# An antibody Fv against a DUF503 domain-containing protein

An aspartate near the end of a helix marks this site on the target, a DUF503 domain-containing protein. Polar and charged residues precede it along the helix, an acidic loop follows, and a strand runs alongside. Nothing here has been measured: both the structures and the outcomes come from a prediction model.

Target sequence: MFELIIKAIEVQLFIFNAYSLKDKRSVVRSLIEKIKNRFNVSICETDNLSLWNKATIAIACVSNAAAHCDQIMDKVINFIDGDDRVEVTNISTIM

Starting Fv: VH: EVQLVESGGGLVQPGGSLRLSCATSGFTFNSLKSSWVRQAPGKGLVWIGEVRPKVPYANYTPSLKDQFTISRDNAKNTLYLQMNSLRAEDTAVYYCTRLVKLRRDSNAFGFEYWGQGTLVTVSS VL: DIQMTQSPSSLSASVGDRVTITCRASQDIEKNLNWYQQKPGKAPKLLIYYADKLQSGVPSRFSGSGSGTDFTFTISSLQPEDIATYYCQQVDSSPLTFGQGTKLEIK

Predicted structure:
Amino acid sequence: MFELIIKAIEVQLFIFNAYSLKDKRSVVRSLIEKIKNRFNVSICETDNLSLWNKATIAIACVSNAAAHCDQIMDKVINFIDGDDRVEVTNISTIM
Amino acid sequence: EVQLVESGGGLVQPGGSLRLSCATSGFTFNSLKSSWVRQAPGKGLVWIGEVRPKVPYANYTPSLKDQFTISRDNAKNTLYLQMNSLRAEDTAVYYCTRLVKLRRDSNAFGFEYWGQGTLVTVSS
Amino acid sequence: DIQMTQSPSSLSASVGDRVTITCRASQDIEKNLNWYQQKPGKAPKLLIYYADKLQSGVPSRFSGSGSGTDFTFTISSLQPEDIATYYCQQVDSSPLTFGQGTKLEIK
């Protein structure tokens, strides 16, 4: 018997060189799209929607192995670390 | 100029505990994570774990997670490694190191900065 | 965890020789692979990152190639100061595992 594993994290971002909500939304939407295209995860912006230089995104993974979800989450966080438009400022576990 | 200096190594009996320190000086805006890596005499490099500088988020080699804890004191620019229930196989040189972003336009990270290491010997 | 396997574990070569070291990952790590040089009694030194990028200040005789699971490190013309142990490391996901090392000696 294998288990159903669902894991979710929140990632808080600082957005460099954003001078309007339009600037921030362009960066965040681009980042979310890149992550969706590369990783089998569910992702959306969940908080700081009115702030120009901050965003919070939630990321969820489903698997039959906890180690697999952990590896995917680490790869997604590393992918975000590689994007020069943002900085990761917080990571927290939702479930 | 970034410098990392480990301290706190020495001789400890099996079952004992030891806390290593790593003092950091200089500035690096591209540093992402602080890490400990060890090397037993005549053996290869073993990654122990990592912490982020401002976020309470850590990863460990799973087999070492119950024995080792990494923490930091940002006011003192110091990284710590707490080692518990030490055994002979934990005898090693312990390095602190910094994972940095090496290029702006790609997902390129590496351990650019290393201390000189501190020797821990676990022996009765 | 991603296992990294280096080959050979040791090797002897003459000054001027072309030296090749390989590294295989147990799963696809794209180009998230680095190479380090470690001389006796010293900390490791980063030489190559992102599989094929040369770190600043590293001589051009050092190079890397590969993607996915198979990676190669090359010294085009071995120099006496290149005596060291060389390590690959994956930085795709934690734990950030190293290969077991390749000890390089001069004949």
């Amino acid at each position: 018997m294998f288990e159903l594993i669902i894991k979710a994290i929140e990632v808080q971002l600082f957005i460099f060189n954003a001078y309007s909500l339009k600037d921030k939304r362009s960066v965040v939407r681009s980042l979310i799209e890149k992550i969706k295209n590369r990783f089998n995860v569910s992702i959306c912006e969940t908080d700081n929607l009115s702030l120009w230089n901050k965003a919070t995104i939630a990321i969820a993974c489903v698997s039959n192995a906890a180690a697999h979800c952990d590896q995917i989450m680490d790869k997604v966080i590393n992918f975000i670390d590689g994007d020069d438009r943002v900085e990761v400022t917080n990571i927290s576990t939702i479930m | 100029e970034v410098q990392l200096v480990e301290s706190g190594g020495g001789l400890v009996q099996p079952g004992g505990s030891l806390r290593l320190s790593c003092a950091t000086s200089g500035f690096t805006f591209n540093s992402l994570k602080s890490s400990w890596v060890r090397q037993a005499p005549g053996k290869g490099l073993v990654w122990i774990g990592e912490v982020r500088p401002k976020v309470p988020y850590a990863n460990y080699t799973p087999s070492l997670k119950d024995q080792f804890t990494i923490s930091r004191d940002n006011a003192k620019n110091t990284l710590y490694l707490q080692m518990n229930s030490l055994r002979a196989e934990d005898t090693a040189v312990y390095y602190c190191t910094r994972l940095v972003k090496l290029r702006r336009d790609s997902n390129a990270f590496g351990f650019e900065y290393w201390g000189q290491g501190t020797l821990v010997t676990v022996s009765s | 965890d991603i296992q990294m396997t280096q080959s050979p574990s040791s090797l002897s070569a003459s000054v001027g020789d072309r030296v090749t070291i390989t590294c295989r990952a147990s799963q696809d790590i794209e180009k998230n692979l680095n190479w380090y040089q470690q001389k006796p009694g010293k900390a490791p030194k980063l030489l190559i990152y992102y599989a094929d990028k040369l770190q600043s200040g590293v001589p051009s005789r050092f190079s890397g190639s590969g993607s996915g699971t198979d990676f190669t490190f090359t010294i085009s013309s071995l120099q006496p100061e290149d005596i060291a142990t060389y390590y690959c490391q994956q930085v795709d996901s934690s734990p950030l595992t190293f290969g077991q090392g390749t000890k390089l000696e001069i004949k």

Numbering is sequential along each chain. Binder residues are called heavy or light, and each round modifies the baseline, the best design up to that point.

## The helix and its neighbouring strand

Round 1 makes the replacement light Ser93→Arg. In comparison to the baseline, the binder carrying it shows a large loss of predicted affinity. The small CDR-L3 serine rests against target Lys75, while the arginine variant cannot be placed reliably. A long, positive side chain beside a lysine plausibly brings both crowding and repulsion.

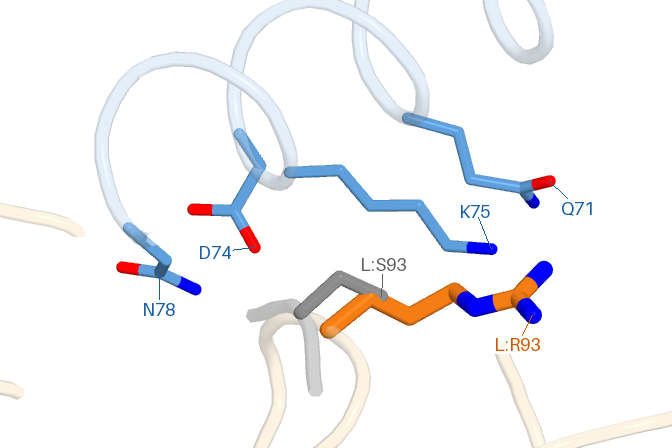
Light Ser93→Arg beside target Gln71, Asp74, Lys75 and Asn78, with the old side chain gray, the new one orange and target residues blue. Only one of the repeated predictions is pictured each time, with dashes for its possible hydrogen bonds; the text follows the consensus of the predictions, so the two can differ.

Round 2 tries heavy Val55→Tyr + Ser106→Ile. The model says the pair greatly weakens the interface. Val55, in CDR-H2, lies across target strand residues Thr89, Asn90 and Ile91. Tyrosine gives up Thr89 but hydrogen bonds to the Ile91 backbone, and heavy Lys54 reaches target Glu87. Meanwhile heavy Arg52 and Tyr57 lose target Ile91, and Tyr57 also loses target Ile77, so the larger ring may be displacing its neighbours. In CDR-H3, isoleucine drops Ser106's faint contact with target Gly82. Either replacement could contribute.

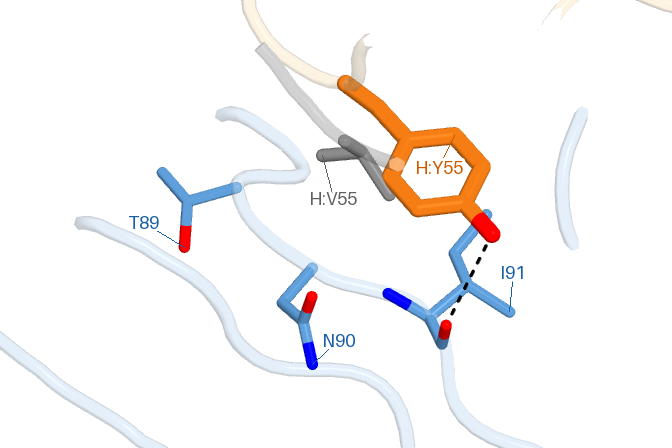
Heavy Val55→Tyr with target Thr89, Asn90 and Ile91.

In round 3, swapping in heavy Arg52→Tyr is expected to leave a much weaker binder. This CDR-H2 arginine forms a salt bridge with target Asp81, the helix aspartate, and leans on target Ile91. Tyrosine offers bulk without the charge, which may be why no dependable binding position emerges.

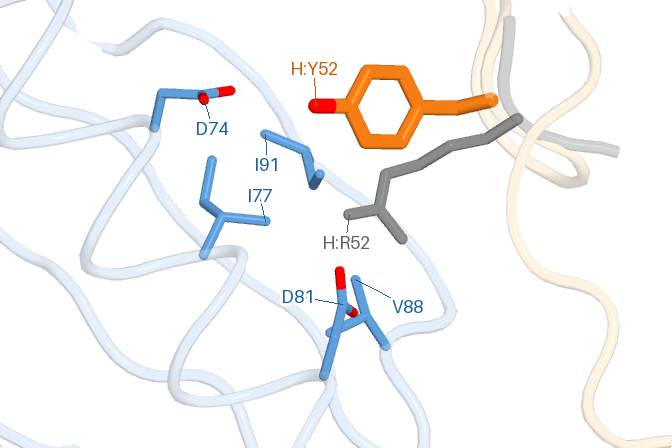
Heavy Arg52→Tyr, laid onto the earlier design's pose, with target Asp74, Ile77, Asp81, Val88 and Ile91.

Round 4 changes CDR-L3. Computed for light Val91→Asn + Asp92→Glu: far weaker binding. Val91 only grazes target Asn78, whereas Asp92 makes a salt bridge with target Lys75 and a backbone hydrogen bond to Asn78. The variant's placement is uncertain. Glutamate keeps the charge but holds it further out, and asparagine makes a hydrophobic position polar. Their effects cannot be separated.

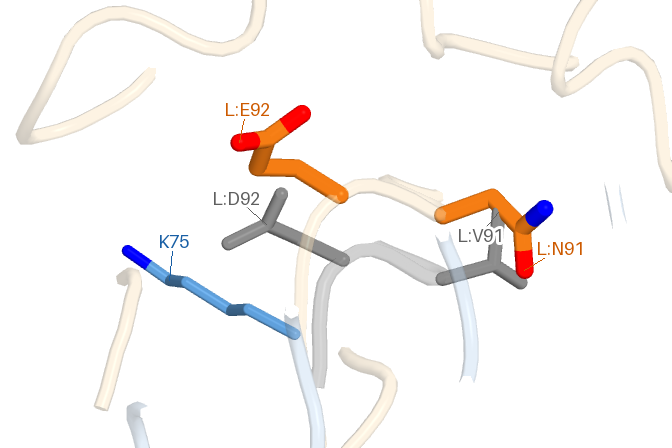
Light Val91→Asn + Asp92→Glu with target Lys75.

## Along the helix to its end

Round 5 involves both chains. The short version for heavy Lys101→Thr + light Asp28→Thr: likely much worse binding. Lys101, in CDR-H3, lies against target Gly82, and Asp28, in CDR-L1, brushes target Lys75. The model finds no convincing arrangement for the variant. Both replacements remove a charge that complements its surroundings, since Gly82 adjoins the acidic loop, so either could matter.

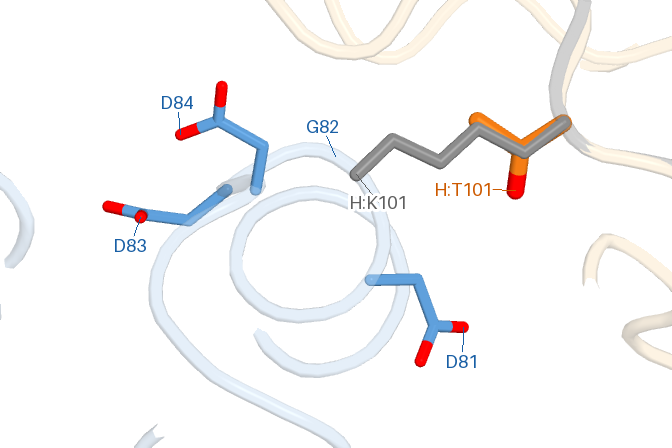
Heavy Lys101→Thr, laid onto the earlier design's pose, with target Asp81, Gly82, Asp83 and Asp84.

Round 6 tests heavy Leu32→His + Lys33→Asn in CDR-H1. Compared with the baseline, this binder shows a large drop in modelled affinity. Leu32 sits at the edge of target Asp81, and Lys33 hydrogen bonds to target Asn78. The new complex is too uncertain to read contacts from. Asparagine may be too short to replace the lysine's bond, though the histidine could also be responsible.

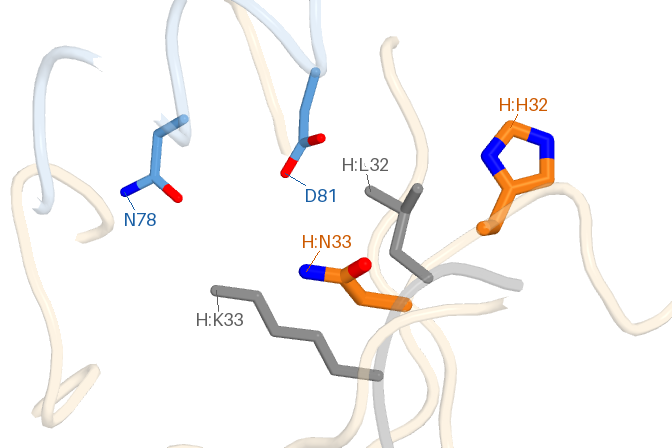
Heavy Leu32→His + Lys33→Asn with target Asn78 and Asp81.

## Around the acidic loop

Round 7 makes heavy Arg103→Lys in CDR-H3. The model says this greatly strengthens the interface. Neither side chain holds a steady contact with the target, so the effect appears indirect. Heavy Asp105 gains hydrogen bonds with target Asp84 that involve the backbones of both residues, despite also coming near the like charge of target Asp83. Heavy Lys101 leaves target Gly82 and now hydrogen bonds to the target Asp81 backbone and forms a salt bridge with Asp84. CDR-H3 seems to settle differently against the acidic loop, though the contacts do not show why. Lys103 joins the baseline.

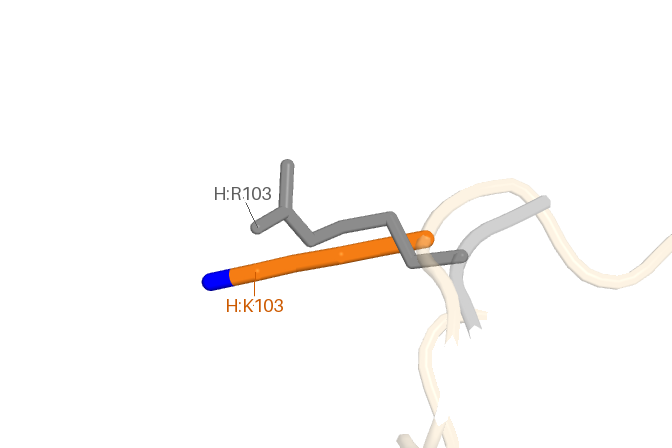
Heavy Arg103→Lys, with no target residue close enough to draw.

In round 8, swapping in heavy Ala108→Gly is predicted to give a far weaker binder. This CDR-H3 position has no lasting target contact in either form. However, heavy Lys101 slips from the target Asp81 backbone to target Gly82, heavy Phe109 also meets Gly82, and heavy Leu32 loses Asp81. Glycine's flexibility may loosen the loop shape that positions these residues.

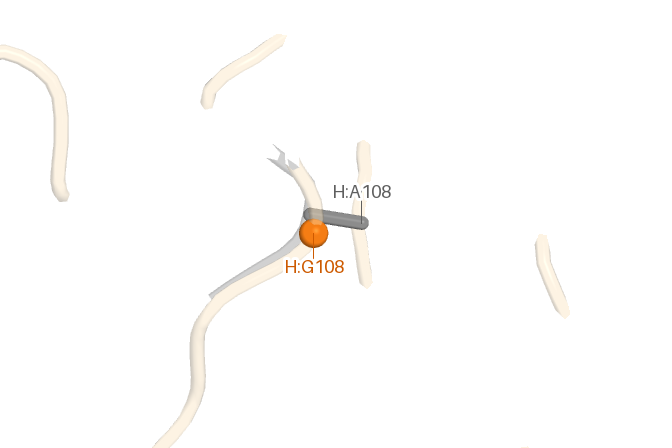
Heavy Ala108→Gly, with no target residue within drawing range.

Round 9 returns to CDR-L3. Computed for light Val91→Thr: essentially unaltered binding. Threonine skims target Asn78 just as valine does. The two share a branched shape and similar size, which probably lets the position accept a hydroxyl. The baseline keeps valine.

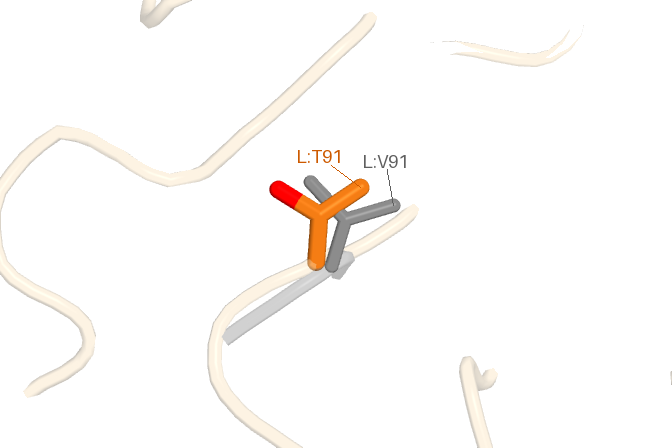
Light Val91→Thr, with no target residue near enough to show.

For round 10, the short version for heavy Lys101→His + light Asp28→Tyr is likely much worse binding. Histidine merely rests on target Gly82, without the lysine's bond to the target Asp81 backbone or its salt bridge to target Asp84. Heavy Asp105 loses its Asp84 hydrogen bonds too, while heavy Lys54 picks up target Glu87. Tyr28 drops the marginal contact with target Lys75. The contacts point toward the shorter, mostly neutral histidine, but it is not tested alone.

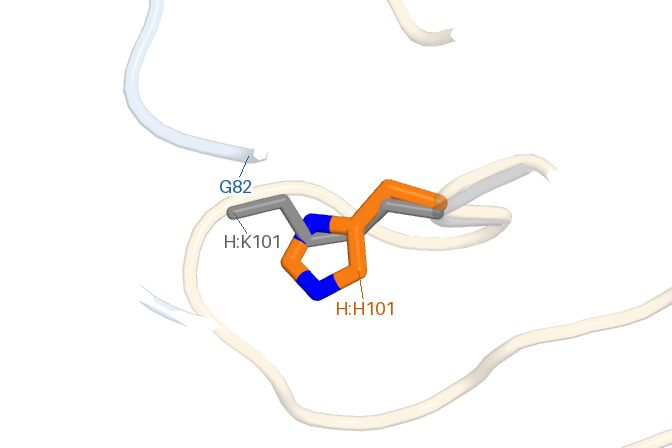
Heavy Lys101→His with target Gly82, the old binder laid onto the new pose.

Round 11 tries heavy Asp105→Gly. Relative to the baseline, the binder shows no real change in predicted affinity. The aspartate touches and hydrogen bonds to target Asp84, but places negative charge near both that residue and target Asp83. Glycine keeps only the bond from its own backbone to Asp84. Lost contacts and relieved repulsion may roughly cancel. Asp105 stays.

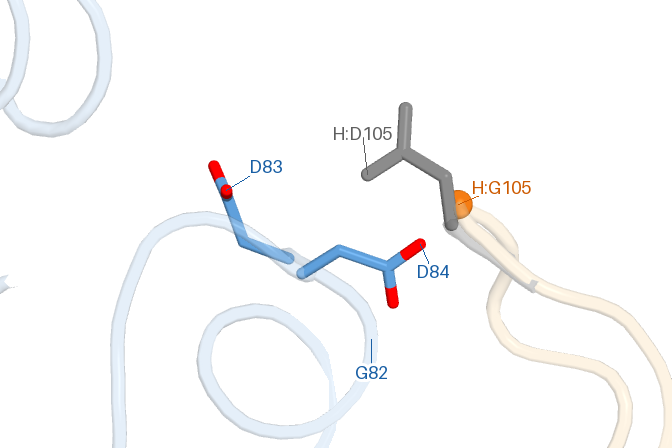
Heavy Asp105→Gly with target Gly82, Asp83 and Asp84.

## The heavy chain across helix, strand and loop

Round 12 makes heavy Arg52→Leu. The model says this severely weakens the interface, and it cannot settle on a placement. Leucine could in principle suit target Ile91, but cannot form the arginine's salt bridge to target Asp81. As with tyrosine, hydrophobic surface does not seem to compensate for the missing charge.

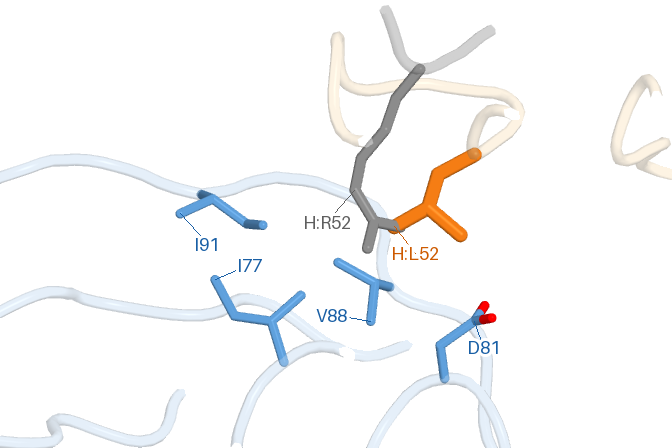
Heavy Arg52→Leu with target Ile77, Asp81, Val88 and Ile91.

In round 13, swapping in heavy Tyr57→Leu + Asp105→Glu should, by prediction, leave a much weaker binder. Tyr57 covers target Ile77 and Ile91, whereas leucine only just reaches Ile91, and nearby heavy Asn59 loses its hydrogen bond to target Asp74. Glu105 keeps none of the aspartate's contacts with target Asp84. Heavy Lys101 moves from the target Asp81 backbone to target Gly82, and heavy Ser106 loses its backbone bond to Gly82. Both CDR-H2 and CDR-H3 are disturbed, so neither replacement can be singled out.

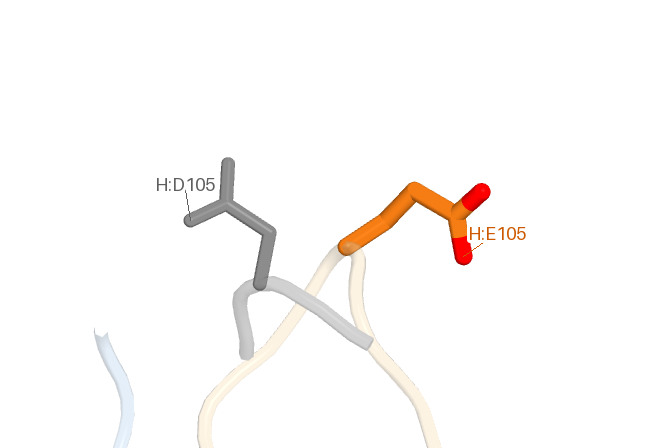
Heavy Asp105→Glu, the old binder laid onto the new pose, with no target residue close enough to draw.

Round 14 stays in CDR-H3. Computed for heavy Ser106→Lys: weaker binding. Serine's backbone hydrogen bonds to that of target Gly82, while lysine makes no stable contact. Heavy Lys101 again trades the target Asp81 backbone for Gly82, and heavy Asp105 loses its bond to the target Asp84 backbone, though heavy Asn107 gains contact with target Phe79. Like the earlier isoleucine, lysine may be too large for the loop to sit closely here, even with a charge that suits the region.

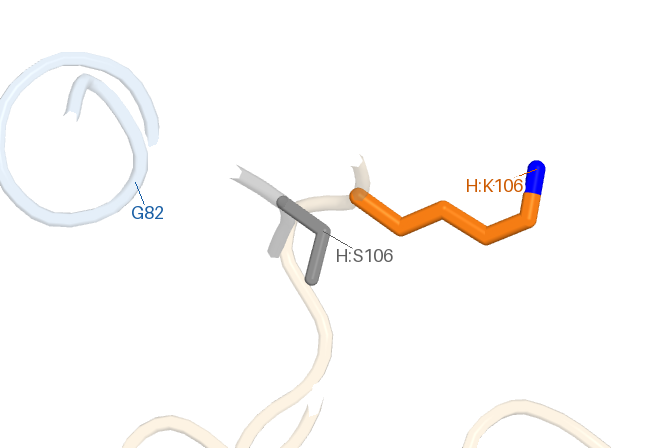
Heavy Ser106→Lys with target Gly82.

In round 15, the short version for heavy Arg52→Phe + light Gln27→His is likely far worse binding. Arg52 pairs with target Asp81 and touches target Ile91, and Gln27, in CDR-L1, hydrogen bonds to target Gln71. The variant yields no trustworthy pose. Losing arginine would fit the earlier results at heavy position 52, but the share due to His27 is unknown.

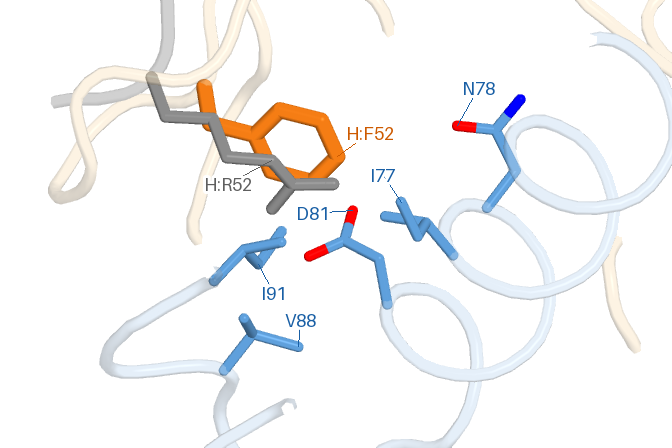
Heavy Arg52→Phe with target Ile77, Asn78, Asp81, Val88 and Ile91.

Round 16 tests heavy Arg52→His + Asp105→Asn. Against the baseline, this binder shows a steep loss of computed affinity. Histidine hydrogen bonds to target Asp81, but lacks the salt bridge and the contact with target Ile91. Asn105 preserves the hydrogen bonds to target Asp84 without the repulsion. Heavy Lys33 and Tyr57 gain bonds to target Asp74, while heavy Leu32 loses Asp81 and light Asp92 loses its backbone bond to target Asn78. Since position 105 tolerates even glycine, His52 is the likelier cause.

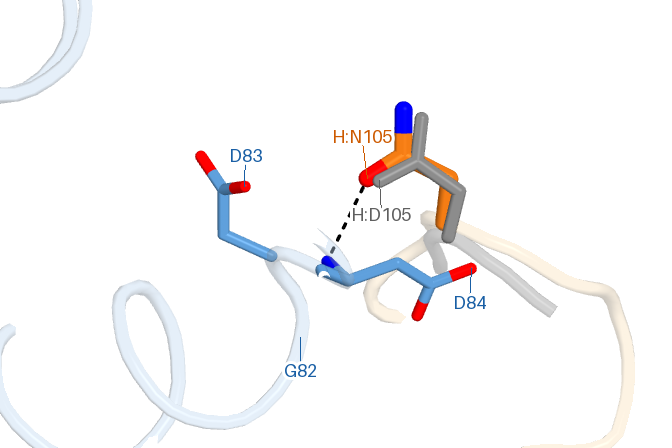
Heavy Asp105→Asn with target Gly82, Asp83 and Asp84.

## CDR-L3 against the helix

Round 17 combines heavy Lys101→Ser + light Ser93→Asn. The model says these sharply weaken the interface. Ser101 scarcely reaches target Gly82 and loses the lysine's bonds to target Asp81 and Asp84. Asn93 contacts target Gln71 instead of target Lys75. The binder shifts, with heavy Lys33 and Arg52 forming salt bridges to target Asp74, Arg52 leaving target Ile91, and heavy Tyr57 leaving both Ile91 and target Ile77. The new charge pairs apparently do not repay these losses, and either replacement could drive the movement.

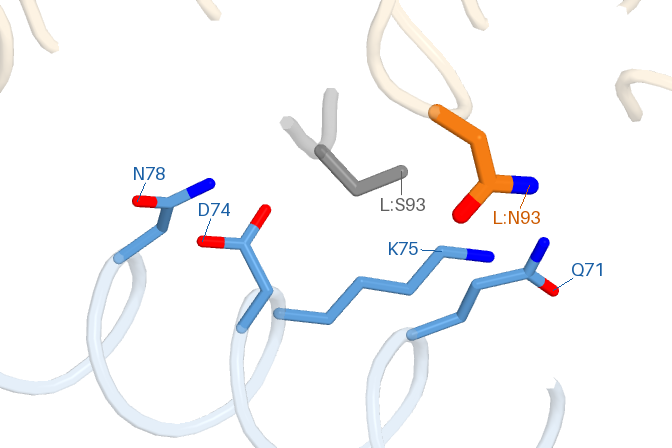
Light Ser93→Asn with target Gln71, Asp74, Lys75 and Asn78.

In round 18, swapping in light Ser93→Pro + Ser94→Ala is predicted to give a stronger binder. Where Ser93 meets only target Lys75, proline lies against target Gln71, Asp74 and Lys75. Ala94 retains the backbone hydrogen bond to Asp74, which needs no hydroxyl. Light Asp92 gives up its Lys75 salt bridge and its backbone bond to target Asn78, instead touching and hydrogen bonding to Asn78 in a new way, near the like charge of Asp74. Proline's compact ring may fit the helix surface and stiffen the loop, but the gain belongs to the pair. Both are carried forward.

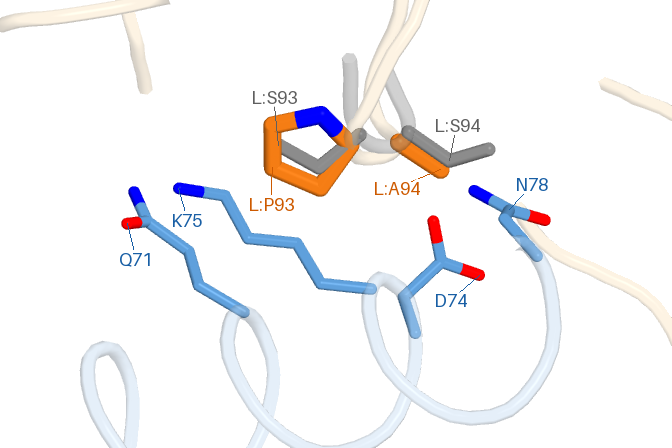
Light Ser93→Pro + Ser94→Ala with target Gln71, Asp74, Lys75 and Asn78.

## What the target wants

The best design carries heavy Arg103→Lys + light Ser93→Pro + light Ser94→Ala. It is predicted to bind far better than the starting Fv, with a confidently modelled interface.

Final Fv: VH: EVQLVESGGGLVQPGGSLRLSCATSGFTFNSLKSSWVRQAPGKGLVWIGEVRPKVPYANYTPSLKDQFTISRDNAKNTLYLQMNSLRAEDTAVYYCTRLVKLKRDSNAFGFEYWGQGTLVTVSS VL: DIQMTQSPSSLSASVGDRVTITCRASQDIEKNLNWYQQKPGKAPKLLIYYADKLQSGVPSRFSGSGSGTDFTFTISSLQPEDIATYYCQQVDPAPLTFGQGTKLEIK

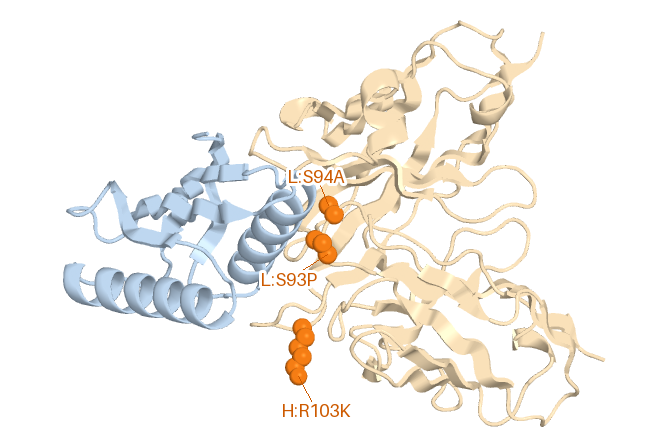
The whole final complex, with the target pale blue, the binder pale orange and side chains that differ from the start as orange spheres.

The predictions favor long, positive side chains facing the target's aspartates: heavy Arg52 at Asp81, and heavy Lys101 at Asp84, which heavy Arg104 also pairs with in the final design. Every variant lacking Arg52 or Lys101 fares far worse, although Lys101 is never replaced alone. Beside the strand, they favor compact heavy Val55 and aromatic heavy Tyr57 over target Ile91, with the tyrosine also covering target Ile77. That evidence likewise comes from paired replacements.

Along the helix, the favored design offers polar partners: heavy Lys33 and light Asp92 for target Asn78, heavy Asn59 for target Asp74, light Gln27 for target Gln71, and light Glu30 for target Arg38 on a neighbouring helix. Light positions 93 and 94 do best as proline and alanine. In CDR-H3, shape appears to matter even away from the target, with Lys103, Ala108 and a small Ser106 preferred. Light position 91 tolerates threonine, and heavy position 105 tolerates glycine.

The predictions argue against neutral replacements for heavy Arg52, arginine at light 93, bulk at heavy 106, glycine at heavy 108, and changes that pull CDR-H2 off the target's isoleucines.